# Fitting a minibinder to a DUF4911 domain

The starting design is a 75-residue helical minibinder that lays its second and third helices against a bacterial DUF4911 domain-containing protein. All structures and effects described here are a model's predictions, plausible but untested by experiment.

Target: MLLRYFRVDRRDIGYFRFTLEAYEGLATLSTLDAQNGIVVLSIPECFAEDVAALLTALAHEMSLTEISFSDDLALPLPLKQETHNDS

Starting design: MDREELRRKFEEKYEKYKEKFPESMLGIADRAILIQFRVLVRTGMSDERKERQLERFFRKMRRFVEEEAEEREND

In silico complex, binder last:
Amino acid sequence: MLLRYFRVDRRDIGYFRFTLEAYEGLATLSTLDAQNGIVVLSIPECFAEDVAALLTALAHEMSLTEISFSDDLALPLPLKQETHNDS
Amino acid sequence: MDREELRRKFEEKYEKYKEKFPESMLGIADRAILIQFRVLVRTGMSDERKERQLERFFRKMRRFVEEEAEEREND
Repeated sequence: MLLRYFRVDRRDIGYFRFTLEAYEGLATLSTLDAQNGIVVLSIPECFAEDVAALLTALAHEMSLTEISFSDDLALPLPLKQETHNDS
Repeated sequence: MDREELRRKFEEKYEKYKEKFPESMLGIADRAILIQFRVLVRTGMSDERKERQLERFFRKMRRFVEEEAEEREND
């Protein structure tokens, strides 16, 4: 299972999910941050090329910015914030 | 199937679905159809696969449009 992360317009999340789900079994979309439009796609490895082609086509219809899982995407830590260094 | 033929197929099916939606939902339906049409044009799928996706899209469109409209009312 491959994970790919995207930032999209929050009002386009529904259309993004519908597009992926209309192509049965290619990928599943989960919303990580609805207000900021952060989503993750769970992609079976056997469909990676099909999903890539679909995403390329969809990028012409809505703003899709692929992002890395990073501090910008970090979920609140389950532990106290003592691991947070000064910045 | 070329872009013009695909557009005609989408338009024929959408005309039937327009009658089933109140005007408040037509904005959602219009955008969904435009996206799906343009995505199919760009993906380079075989004509047979495009036909199957078109059928799947319209089979699921009513539920999607109703759910999306409901979410906007609850926001």

Binder helix 2 runs from the target's Tyr15 and Thr19 to its Ala57, Leu58 and Glu61. Helix 3 covers target Phe18 and Tyr23 and forms salt bridges with Glu24 and Asp50. Each mutant is made from the best design so far, the incumbent, and compared with it. Substitutions always refer to the binder.

## Around target Tyr23 and Phe18

The first mutant combines G44P, at a loop glycine with no steady contact, and Q53V, at a glutamine resting on target Tyr23. The target is predicted to be bound far better, and this mutant becomes the incumbent. Val53 covers target Ala22 as well as Tyr23, Pro44 grazes Ala53, and binder Gln36 gains hydrogen bonds to Tyr23 and the Thr19 backbone. A better nonpolar fit, a stiffer loop or both may be responsible.

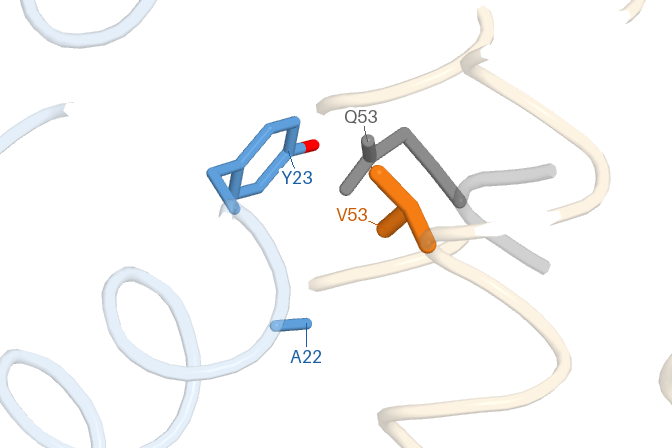
Q53V beside target Ala22 and Tyr23, with the old side chain gray, the new one orange and the target's residues blue. The close-ups each come from a single predicted structure, whose polar contacts are dashed; the text counts only contacts that most of the models share.

Q36V replaces that hydrogen-bonding glutamine, P44I the new proline, and R49E the partner of target Asp50. This variant is thought to leave the binder far less able to bind, and no reliable pose emerges. Valine's side chain cannot hydrogen-bond, and Glu49 would face a like charge; either could contribute.

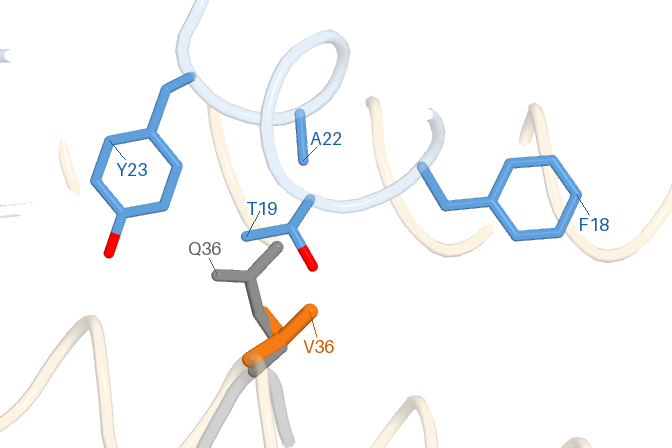
Q36V with target Phe18, Thr19, Ala22 and Tyr23.

F57V and K60N shorten residues lying on target Phe18, while R3K falls outside the interface. Predicted affinity improves, and all three are carried forward. Val57 and Asn60 still touch Phe18, and binder Gln36 now reaches it too, although binder Ile28 leaves target Tyr15. Smaller neighbors may let the Phe18 ring settle more comfortably.

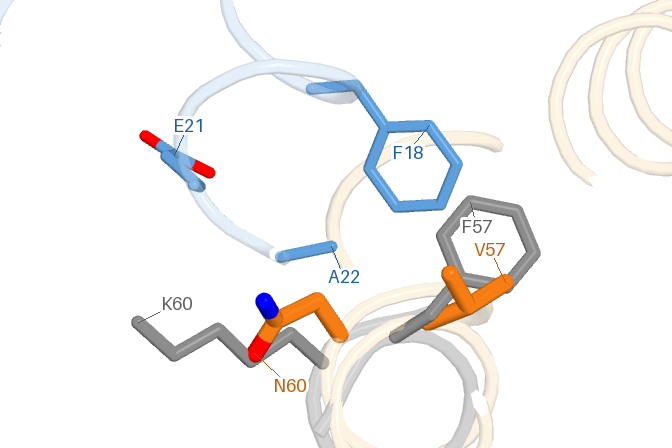
F57V and K60N near target Phe18, Glu21 and Ala22.

## Helix 2 and its neighbors

A32R alters an alanine against target Tyr15 and Phe18, V39A a valine on Ala57 and Leu58, and V57E the valine on Phe18. The result is likely a far poorer binder, and the model cannot place it with confidence. Putting charges against aromatic rings while trimming a nonpolar contact probably spoils the packing.

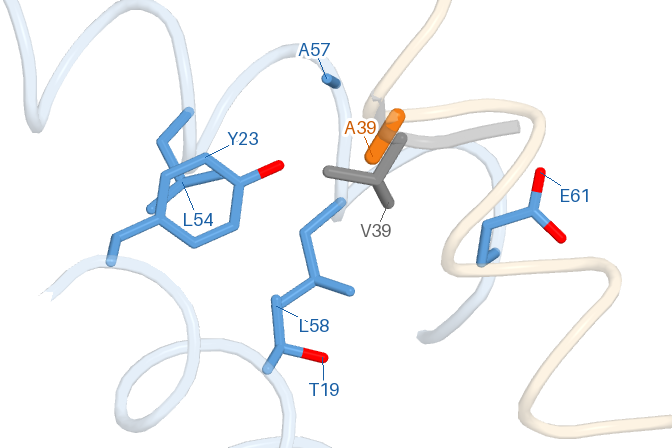
V39A, overlaid on the incumbent's pose, with target Leu54, Ala57 and Leu58.

The next mutant carries I35K, V39I, L40A and E71R. Ile35 lies on target Tyr15 and Glu61, Val39 on Ala57 and Leu58, and Leu40 on Tyr23; Glu71 has no steady partner. According to the prediction, it binds better, so it becomes the incumbent.

Lys35 keeps the old packing and adds a hydrogen bond to the Glu61 backbone. Ile39 extends to Glu61, Arg71 meets target Arg11, and Ala40 only brushes Tyr23. Binder Ala32 and Gln36 now hydrogen-bond to Tyr15, while binder Arg31 loses that ring and its salt bridge to target Asp12. Lysine's nonpolar stem and charged tip seem suited to this partly acidic site, but no single substitution can take the credit.

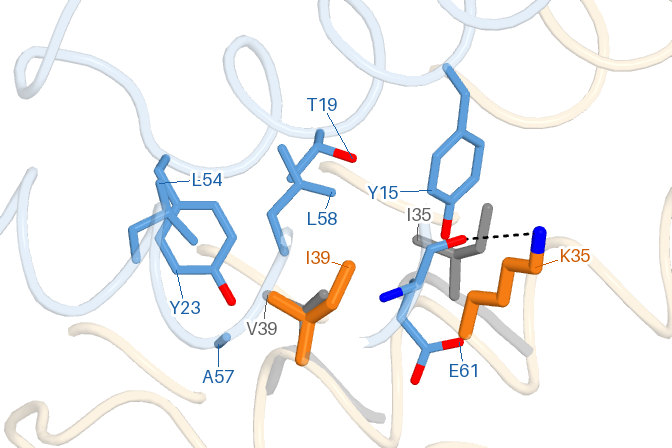
V39I and I35K with target Tyr15, Ala57, Leu58 and Glu61.

R42Y replaces a salt-bridge partner of target Glu61, and V53L the valine on Ala22 and Tyr23. With them come F64N, at the ring covering target Gly14, Tyr15 and Phe18, and E68H, at the fringe of Arg11. This mutant is expected to perform far worse, and it finds no dependable pose. Losing both a charge pair and a broad nonpolar contact is a plausible cause.

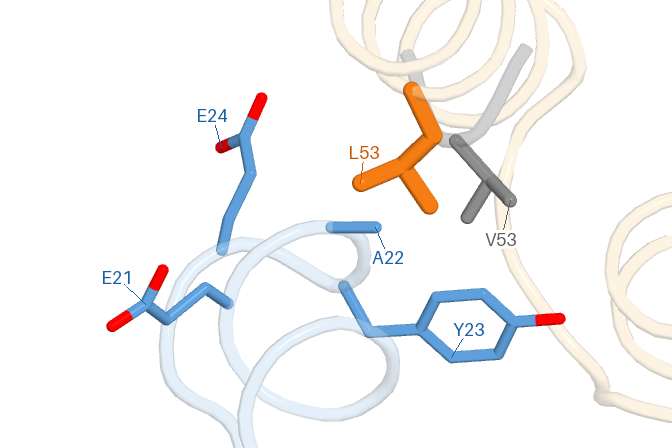
V53L beside target Ala22, Tyr23 and Glu24.

Q36I, R38L, I39R and R42L all fall on helix 2. Gln36 hydrogen-bonds to target Tyr15 and Thr19, both arginines pair with Glu61, and Ile39 sits on Ala57 and Leu58. Far weaker binding is predicted, with no convincing complex. The likely trouble is inverted chemistry: nonpolar groups face polar partners, and a charge faces the nonpolar patch.

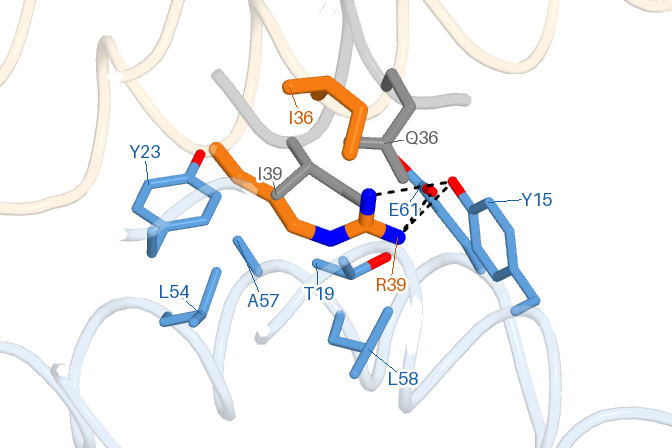
I39R and Q36I with target Tyr15, Thr19, Ala57 and Leu58.

Q36K and R38K put lysines in place of that same glutamine and one of the arginines on target Glu61. The binder is thought to be far less able to bind, and its placement becomes uncertain. Position 38 keeps its charge, so suspicion falls on burying a lysine among the rings at position 36, though arginine's shape may also matter.

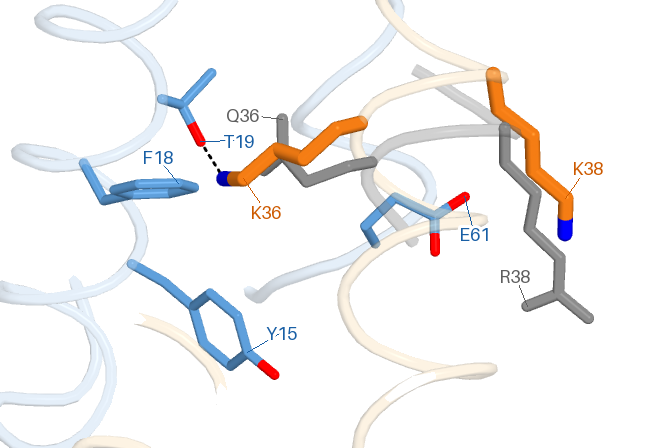
Q36K and R38K with target Tyr15, Phe18, Thr19 and Glu61.

## Around target Tyr15 and Glu21

R63H changes the salt-bridge partner of target Glu21, and F64H the ring over Gly14, Tyr15 and Phe18. Computed affinity holds about steady, and the incumbent stays. His63 makes no lasting contact, while His64 still packs on Tyr15 and Phe18. The bridge appears dispensable, and another flat ring seems adequate at position 64.

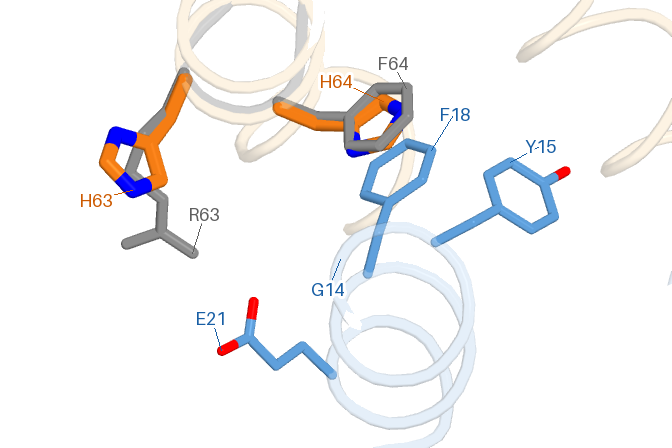
F64H and R63H with target Gly14, Tyr15, Phe18 and Glu21.

K35Y replaces the lysine on target Tyr15 and Glu61, and R71M the arginine on Arg11. This is likely a poorer binder than the incumbent. Tyr35 keeps the packing but not the hydrogen bond to the Glu61 backbone, and Met71 drifts free. The backbones of binder Ala32 and Gln36 also stop bonding to Tyr15, perhaps because the bulky ring shifts the fit.

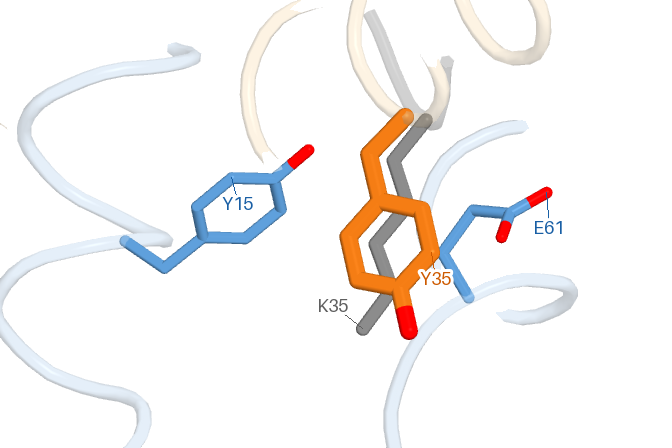
K35Y with target Tyr15 and Glu61.

Q36E, R49A and F64Y alter, respectively, the hydrogen bonder to target Tyr15 and Thr19, the partner of Asp50, and the ring over Gly14. According to the prediction, binding is little different, so nothing is adopted. Glu36 still bonds to Tyr15 and Thr19, Tyr64 keeps the ring's contacts, and Ala49 gives up the bridge. Preserving shape and hydrogen bonding apparently matters more than pairing with Asp50.

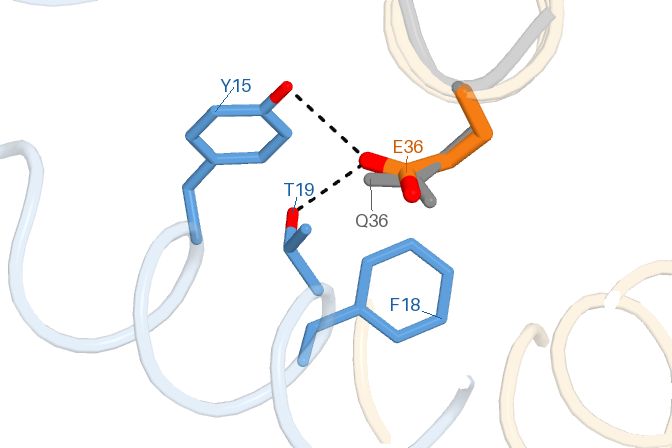
Q36E with target Tyr15, Phe18 and Thr19.

N60D changes a residue on target Phe18, and R63K the partner of Glu21. The mutant is expected to perform on par with the incumbent, which remains. Asp60 still touches Phe18 despite the like charge of nearby Glu21, and Lys63 forms no steady contact. This edge seems tolerant of charge changes.

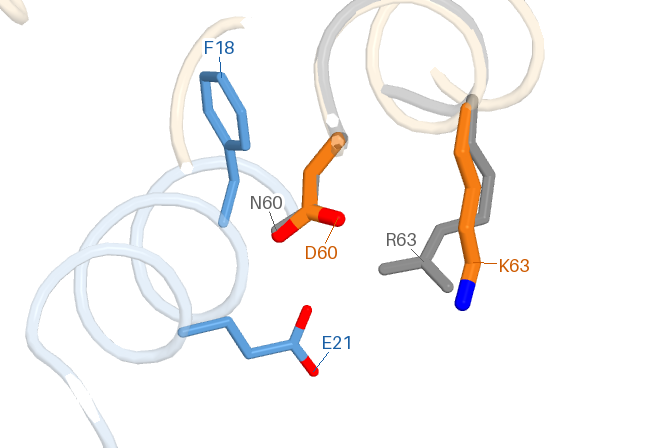
N60D and R63K with target Phe18 and Glu21.

## Across both binding helices

I39V shortens the residue on target Ala57, Leu58 and Glu61, while R56I replaces an arginine that touches Ala22 and pairs with Glu24. The target is predicted to be bound about as well, and the incumbent stands. Val39 retains only Leu58, and hydrogen bonds to Tyr15 are lost. Ile56 keeps its packing, and binder Arg52 takes over the Glu24 bridge, which may compensate.

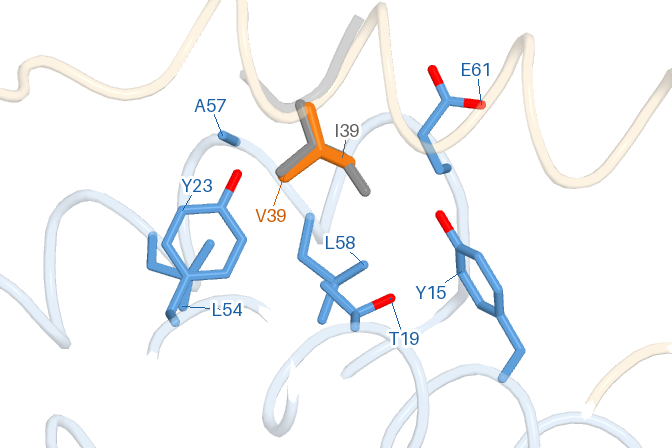
I39V with target Ala57, Leu58 and Glu61.

R42P replaces the arginine spanning target Ala57, His60 and Glu61, while E68K and R71L change residues near Arg11. This variant is thought to be far less able to bind, and it yields no trustworthy pose. Proline removes a salt bridge and may distort the end of helix 2.

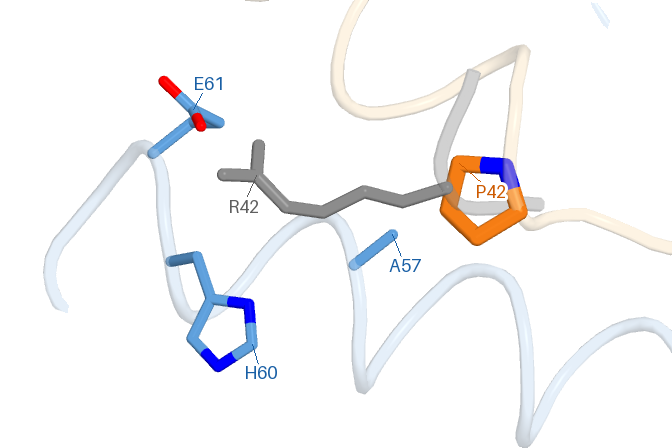
R42P with target Ala57, His60 and Glu61.

R49G, R52H and F64A affect the partner of target Asp50, a faint contact with Ala22, and the ring on Tyr15 and Phe18. Predicted affinity declines steeply, and no pose is well supported. Since the Asp50 bridge proved expendable, the missing ring is a likelier cause, although glycine could also weaken helix 3.

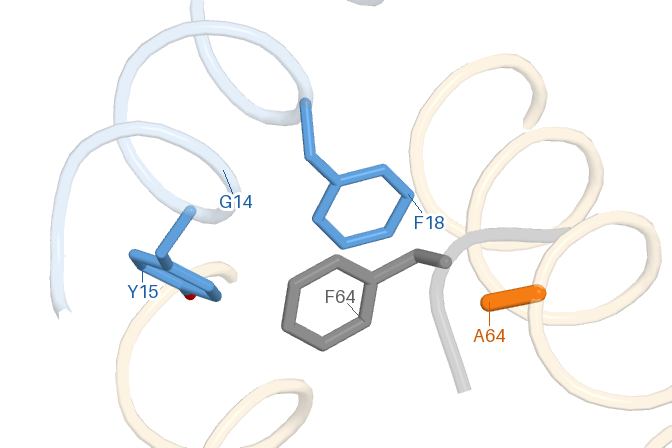
F64A, overlaid on the incumbent's pose, with target Gly14, Tyr15 and Phe18.

I39M and R56F replace the isoleucine on target Leu58 and the arginine paired with Glu24. M61F and E68A change glancing contacts with target Phe18 and Arg11. The mutant is likely a far poorer binder. Met39 nevertheless reaches further, to Tyr23 and Leu54, and Phe56 lies on Phe18, Glu21 and Ala22, while binder Phe61 and Ala68 have no steady partners. The Glu24 bridge and hydrogen bonds to Tyr15 vanish, but similar bonds were lost harmlessly with I39V and R56I, so contacts do not fully explain the drop.

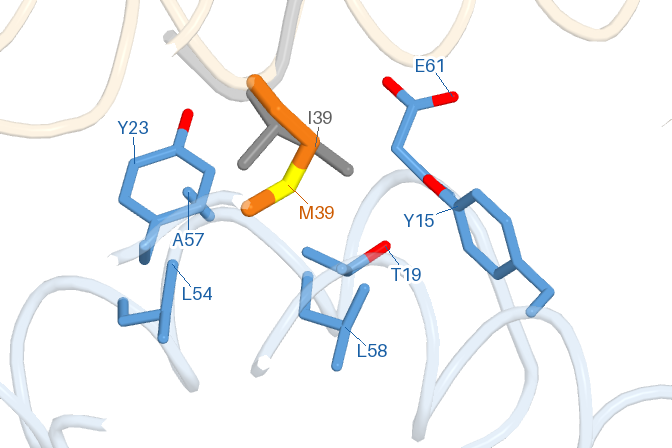
I39M with target Tyr23, Leu54, Ala57, Leu58 and Glu61.

R38N changes an arginine paired with target Glu61, and F64I the ring over Gly14, Tyr15 and Phe18. According to the prediction, binding is far worse. Asn38 offers a hydrogen bond in place of the salt bridge, Ile64 misses Gly14, and binder Gln36 and Asn60 leave Phe18. His64 also missed Gly14 without evident cost, so the lost charge or the lost flat ring is the more probable cause.

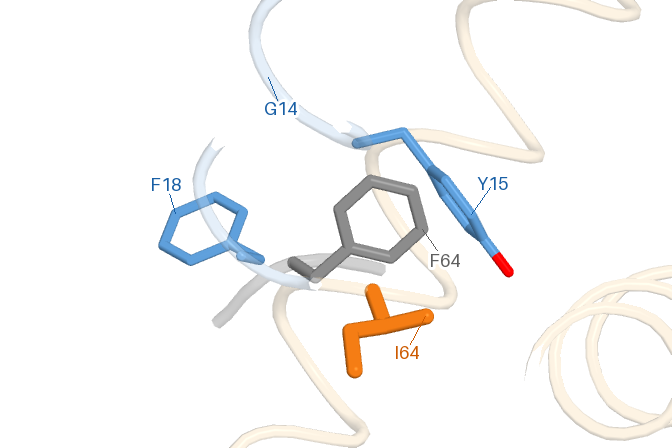
F64I with target Gly14, Tyr15 and Phe18.

## What the target asks of a binder

The best design is the incumbent established by I35K, V39I, L40A and E71R, which also carries R3K, G44P, Q53V, F57V and K60N. It is predicted to bind far better than the starting design, through a confidently modelled interface.

Final design: MDKEELRRKFEEKYEKYKEKFPESMLGIADRAILKQFRIAVRTPMSDERKERVLERVFRNMRRFVEEEAERREND

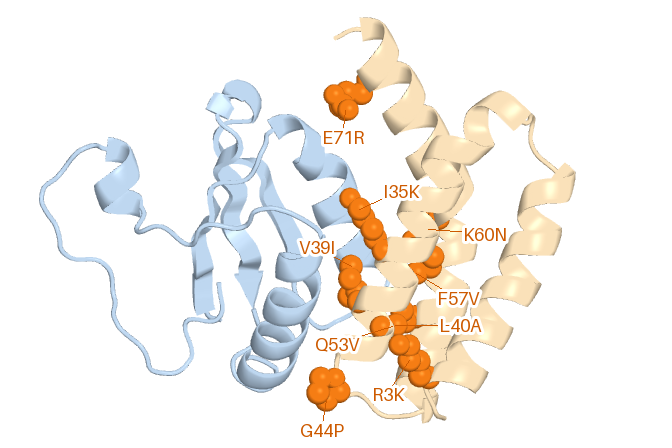
The final complex, with the target pale blue, the binder pale orange and side chains that differ from the start as orange spheres.

Because substitutions came in groups, preferences at single positions are inferences. Around target Tyr15, Phe18 and Thr19, the predictions favor glutamine or glutamate at binder position 36, a flat ring at 64, and compact residues at 32, 57 and 60. They favor isoleucine or valine at 39, against target Leu58, and valine at 53, against Ala22 and Tyr23, with proline at loop position 44. Target Glu61 is best met by lysine at 35 and arginines at 38 and 42.

The salt bridges made by binder positions 49, 56 and 63 appear negotiable. The predictions disfavor charges at 32, 39 or 57, nonpolar residues or lysine at 36, loss of the ring at 64, and replacement of the arginines that hold target Glu61.